Side-chain edits to a nanobody modelled against an EthD domain-containing protein

The target is an EthD domain-containing protein from Actinomycetes, possibly a single domain of it, with the sequence: MHKLLVLYPHPTDPEAFKAHYEGTHLPLAAKLPGMLDHRYTFEVHAEPESPYFALFEADFPDAATMAAALASPEGQAVQADVPNYATGGAVVLDYPVLTR

The starting nanobody, numbered sequentially rather than by an antibody scheme, is: EVQLVESGGGLVQAGESLRLSCAASGSIASADQVGWYRQPPGKQREGVAAILRNGRTEYAESVKGRFAISKANAKNTVYLQMNSLRPEDTAVYYCKVWLGWPNYWGQGTQVTVSS

All structures and binding effects described here are inferred by computation, not observed in experiments.

Design 1 gives the binder tyrosine in place of Asp32, alanine in place of Arg56 and leucine in place of Tyr59, and as a result predicted affinity is lost relative to the starting sequence, which remains the working design. Asp32, in CDR1, originally rests against Pro83 in a target helix. In CDR2, Arg56 only grazes the target's Ala16 and Asn84, and Tyr59 its Thr12. The variant has no reliably modelled binding position, so its new contacts are unknown. A bulky ring may crowd Pro83, but the edits cannot be separated here.

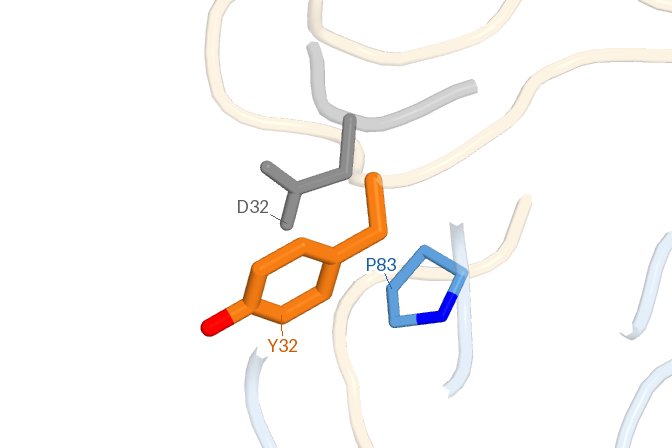
Tyrosine in place of Asp32 near target Pro83, with the old side chain gray, the new one orange and target residues blue. Throughout, dashed lines are the polar contacts of just the one model drawn; a bond that most other predictions lack is treated as absent in the text.

For design 2, with serine in place of Asp32, lysine in place of Arg53 and arginine in place of Lys96, predicted binding is lower than for the working design. The binder gives up the aspartate against Pro83, an arginine that brushes the target's Ala80 and Asn84, and a CDR3 lysine that hydrogen-bonds to the backbone of Thr87 in a target loop. The new complex is uncertain. Both basic replacements keep their charge, which suggests that shape matters at one of those sites or that Asp32 is missed.

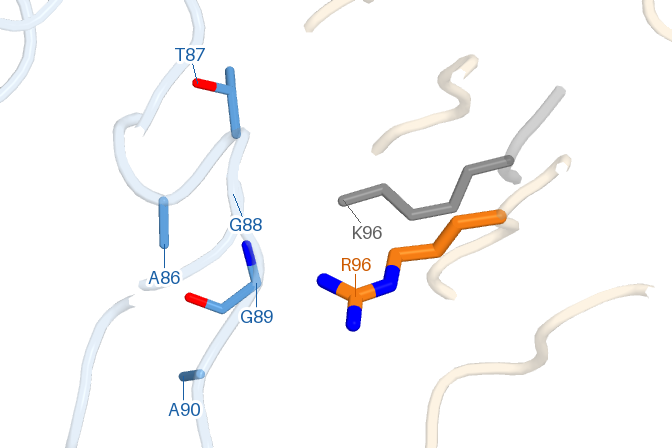
Arginine in place of Lys96, with target residues Ala86 through Ala90.

Design 3, with asparagine in place of Gln33, is predicted to bind the target less strongly than the working design. This CDR1 glutamine hydrogen-bonds to the target backbone at Pro83 and lies against Thr87, linking helix and loop. Asparagine has the same amide but is one methylene shorter, and the variant cannot be docked with confidence. The amide probably needs the full reach of glutamine.

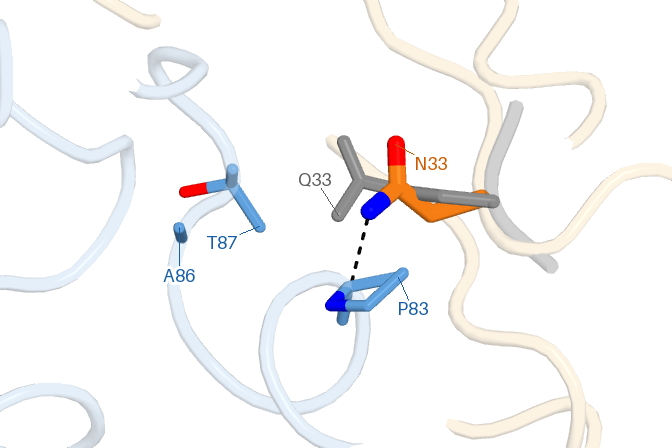
Asparagine in place of Gln33, with target Pro83, Ala86 and Thr87.

Design 4 has asparagine in place of Asp32, tyrosine in place of Arg53 and asparagine in place of Glu58; against the working design, its predicted binding is much weaker. The edits remove charges beside the target's Pro83, Asn84 and Asp13, the last being a loop residue that Glu58 leans on from CDR2. Neutralizing an acid next to another acid might be expected to help, but any benefit is hidden in this combination, which yields no dependable model of the complex.

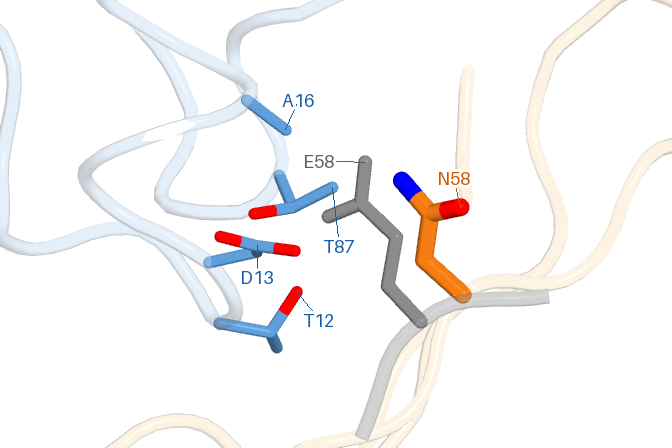
Asparagine in place of Glu58, with target Thr12, Asp13, Ala16 and Thr87.

In design 5, after the binder receives asparagine in place of Arg53, glutamine in place of Lys96 and threonine in place of Trp98, modelled binding deteriorates sharply. In the working design, Trp98 of CDR3 covers the target's Val82, Pro83, Ala86 and Gly89, a largely nonpolar patch well suited to a broad indole ring. Threonine is too small to cover it, and the lysine that bonds to Thr87 disappears as well. Either loss could explain why the variant's placement becomes unclear, and the edit at 53 may contribute.

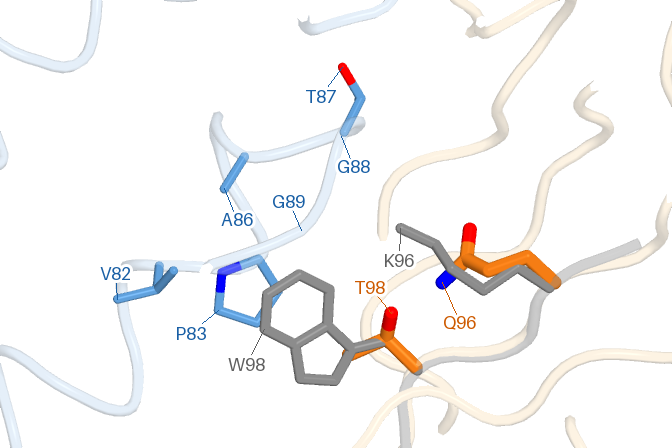
Threonine in place of Trp98 and glutamine in place of Lys96, laid onto the working design's pose, with target Val82, Pro83 and Ala86 through Gly89.

Design 6 is evaluated with glycine in place of Leu52, tryptophan in place of Glu58 and threonine in place of Lys96, and the computed effect on binding is strongly unfavorable. In the working design, Leu52 of CDR2 sits against the side of target Thr87 while Lys96 bonds to its backbone. Glycine has no side chain to offer, threonine is far shorter than lysine, and tryptophan adds bulk near Asp13. No trustworthy arrangement emerges, so weakened support for Thr87 is only a plausible explanation.

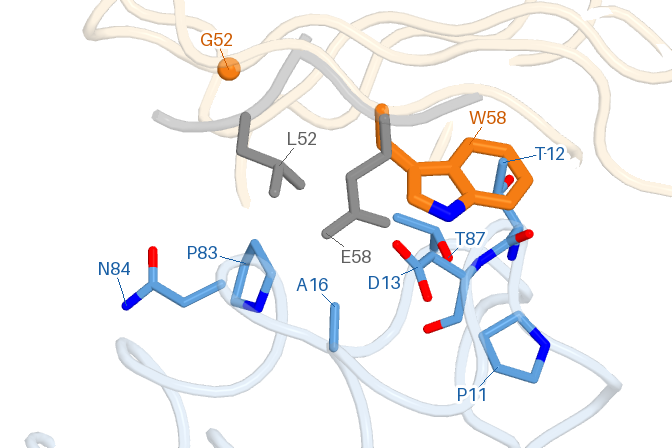
Tryptophan in place of Glu58 and glycine in place of Leu52, laid onto the working design's pose, with target residues including Asp13, Asn84 and Thr87.

Design 7 carries only tyrosine in place of Arg53, and as a result much predicted affinity is lost. The arginine makes just glancing contact with the target's Ala80 and Asn84, yet without it the binder has no well-defined position. Those contacts do not explain so large an effect. This edit alone could account for the decline of design 4, which therefore says little about its two asparagines.

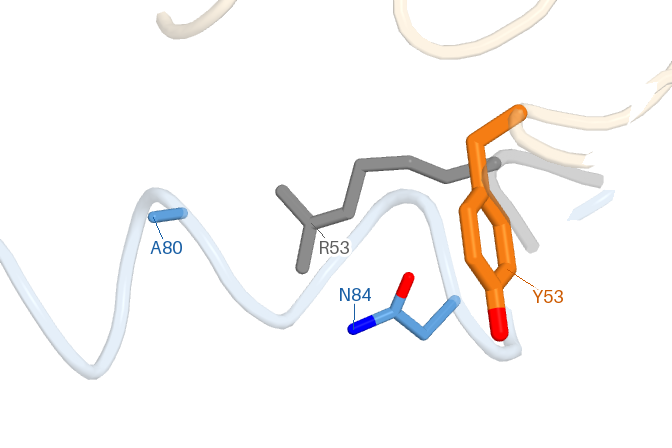
Tyrosine in place of Arg53, with target Ala80 and Asn84.

For design 8, with leucine in place of Tyr59, predicted binding is steady, and the working design stays as it is. Both side chains only skim the target's Thr12, so the ring and hydroxyl appear dispensable at this edge of the interface. The loss in design 1 thus more likely comes from its edits at 32 or 56.

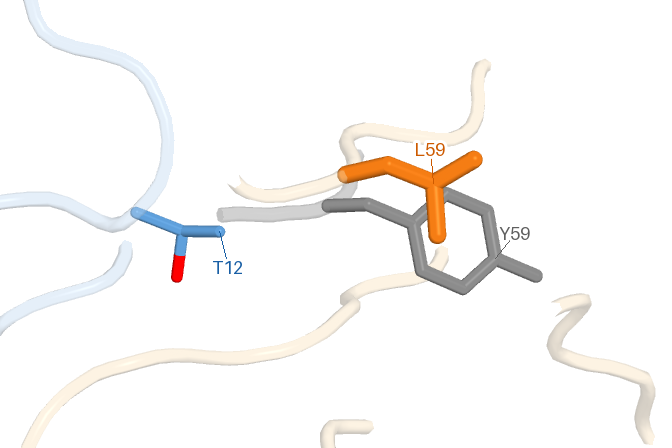
Leucine in place of Tyr59, with target Thr12.

Design 9, with asparagine in place of Leu52, arginine in place of Glu58 and tyrosine in place of Trp101, is predicted to bind far less strongly than the working design. Arginine could in principle pair with the target's Asp13, but the complex is too uncertain to show this. Meanwhile a polar amide replaces the leucine against Thr87, and a smaller ring replaces the CDR3 indole lying on the target's Val82 and Ala90. Reduced nonpolar contact is a reasonable inference, though no single edit can be blamed.

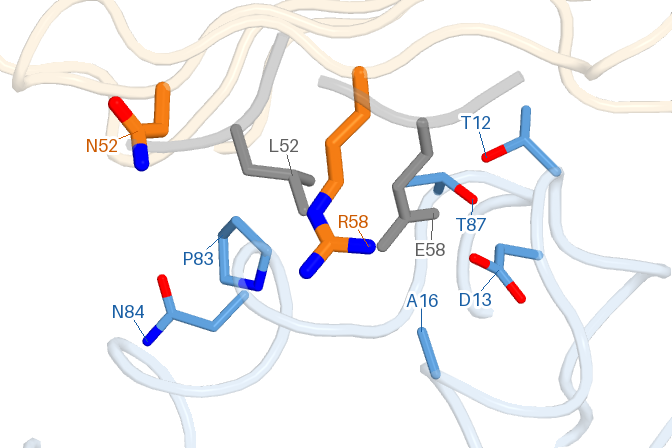
Arginine in place of Glu58 and asparagine in place of Leu52, with target residues including Asp13, Asn84 and Thr87.

Design 10 has leucine in place of Gln33; compared with the working design, its modelled binding is weaker. Leucine might still touch target Thr87, but it cannot donate a hydrogen bond to the Pro83 backbone, and the binder's position is again unresolved. Together with design 3, this suggests that the site needs both the length and the polar tip of glutamine.

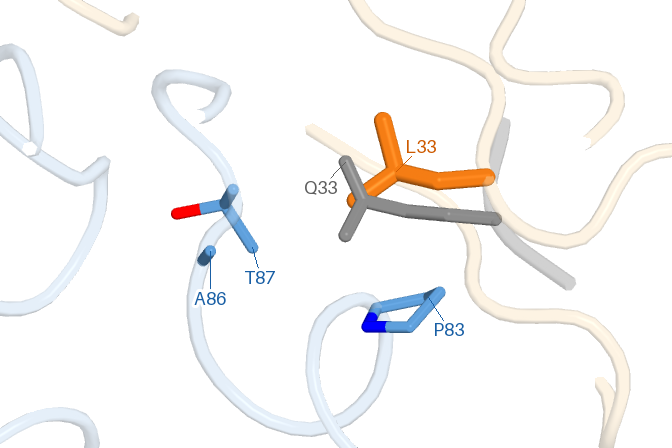
Leucine in place of Gln33, with target Pro83, Ala86 and Thr87.

In design 11, after the binder receives aspartate in place of Gly100, predicted binding improves, and this becomes the working design. Neither residue at this CDR3 position touches the target consistently, and nearby Trp98 even loses its contact with target Gly89, so the contacts do not account for the gain. Aspartate allows less backbone freedom than glycine and may steady the loop between the two tryptophans.

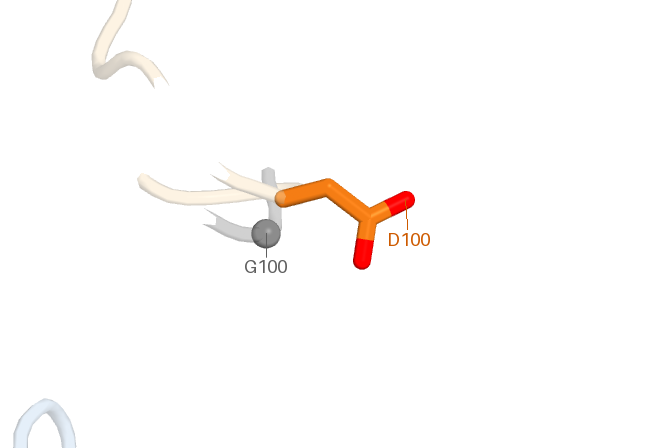
Aspartate in place of Gly100, with no target residue close enough to be drawn.

Design 12 is evaluated with asparagine in place of Gln33, phenylalanine in place of Leu52 and aspartate in place of Glu58, and the predicted effect is strongly unfavorable. In the working design, Leu52 now rests on the target's Asn84, while Glu58 still meets Asp13 and Gln33 still spans Pro83 and Thr87. The variant gives no credible complex. Shortening Gln33 is the leading suspect because it already lowers predicted binding in design 3, leaving the other two edits unjudged.

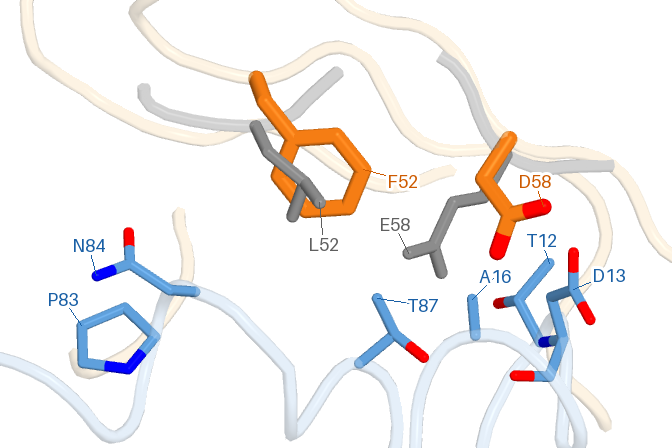
Aspartate in place of Glu58 and phenylalanine in place of Leu52, laid onto the working design's pose, with target residues including Asp13, Asn84 and Thr87.

Design 13 has phenylalanine in place of Leu52, lysine in place of Arg56 and aspartate in place of Glu58, and as a result predicted affinity is gained. All three edits enter the working design, joining Asp100. Where leucine meets target Asn84, the phenyl ring spreads across Pro83, Asn84, Tyr85 and Thr87, at the junction of helix and loop. Lys56 has no persistent target contact, giving up the hydrogen bond that Arg56 makes to the Asn84 backbone in design 11. Asp58 stays against target Asp13 despite their like charges, but the binder's framework Lys64 now forms a salt bridge with Asp13. The wider packing and new ion pair plausibly outweigh the costs, although no edit is tested alone.

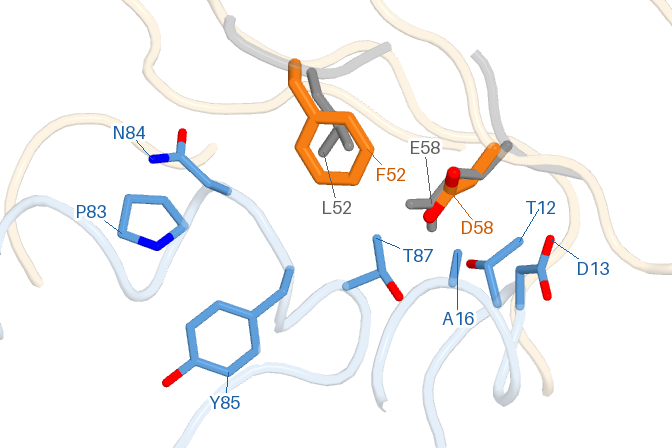
Phenylalanine in place of Leu52 and aspartate in place of Glu58, with target residues including Asp13, Pro83, Asn84, Tyr85 and Thr87.

For design 14, with tryptophan in place of Phe52, predicted binding is much lower than for the working design. The phenyl ring's fit against the target's Pro83, Asn84, Tyr85 and Thr87 gives way to an ill-defined complex. The site apparently accommodates leucine or phenylalanine but lacks room for the larger indole.

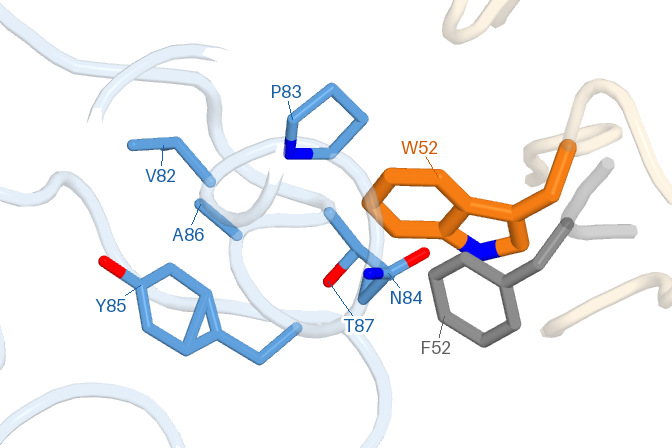
Tryptophan in place of Phe52, with target residues Val82 through Thr87.

Design 15, with asparagine in place of Gln33, is predicted to bind far less strongly than the working design. Glutamine still bonds to the target's Pro83 backbone and touches Thr87, and shortening it once more leaves the binder without a reliable placement. The added packing of Phe52 does not appear to compensate, which supports assigning the loss in design 12 to this same edit.

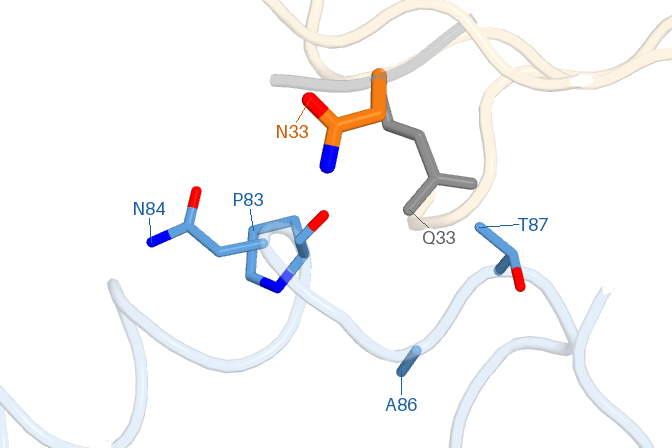
Asparagine in place of Gln33, laid onto the working design's pose, with target Pro83, Asn84, Ala86 and Thr87.

Design 16 has isoleucine in place of Pro102; against the working design, its predicted binding is much stronger, and the edit is kept. Neither residue makes lasting contact with the target. The neighboring Trp101, however, gains a hydrogen bond to the backbone of Gln79 in the target helix and also packs against that residue. Removing the proline ring's constraint probably lets CDR3 settle the tryptophan more closely onto the target.

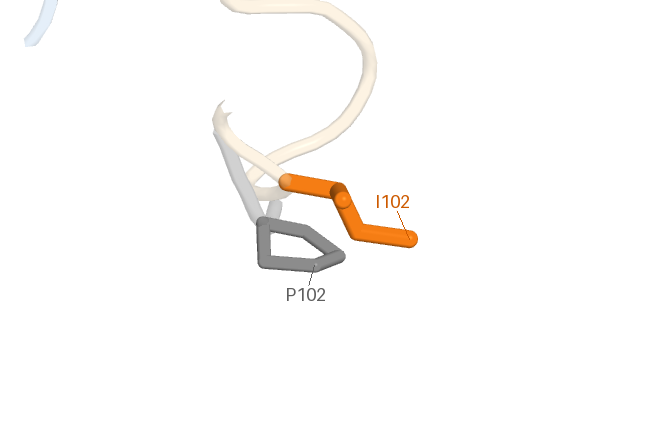
Isoleucine in place of Pro102, with no target residue close enough to be drawn.

Design 16 is the best overall, with a confidently modelled interface and far stronger predicted binding than the start. It carries Phe52, Lys56, Asp58, Asp100 and Ile102, and its sequence is: EVQLVESGGGLVQAGESLRLSCAASGSIASADQVGWYRQPPGKQREGVAAIFRNGKTDYAESVKGRFAISKANAKNTVYLQMNSLRPEDTAVYYCKVWLDWINYWGQGTQVTVSS

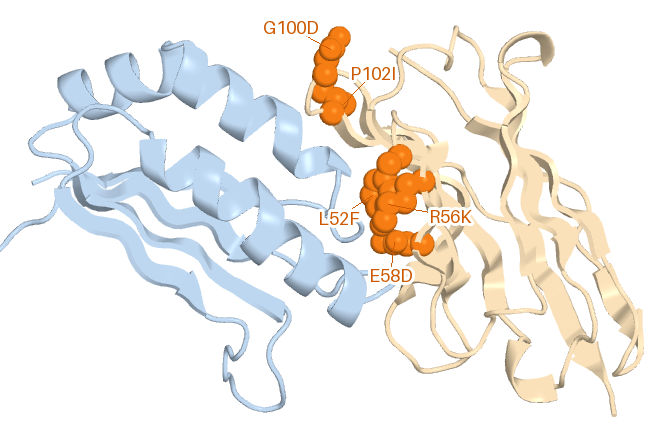
The whole final complex, with the target pale blue, the binder pale orange and side chains that differ from the start as orange spheres.

The predictions favor a binder that covers the target's helix and loop from Gln79 to Ala90 with aromatic rings while hydrogen-bonding to its backbone. Binder Trp98 lies over Val82, Pro83, Ala86 and, again in the final model, Gly89, while Trp101 covers Gln79, Val82, Ala90 and the strand residue Val92. Phenylalanine suits position 52. Among the binder's polar residues, Gln33 reaches the Pro83 backbone, Asp32 rests on Pro83, and Lys96 and framework Tyr37 bond to the Thr87 backbone. Lys64 offers a positive charge to target Asp13. Aspartate at 100 and isoleucine at 102 are favored, apparently through their effect on CDR3, and position 59 tolerates leucine.

The predictions argue most directly against asparagine or leucine at binder position 33, tryptophan at 52 and tyrosine at 53. Replacing Asp32, Lys96 or either CDR3 tryptophan is also disfavored, though that evidence comes only from combined edits.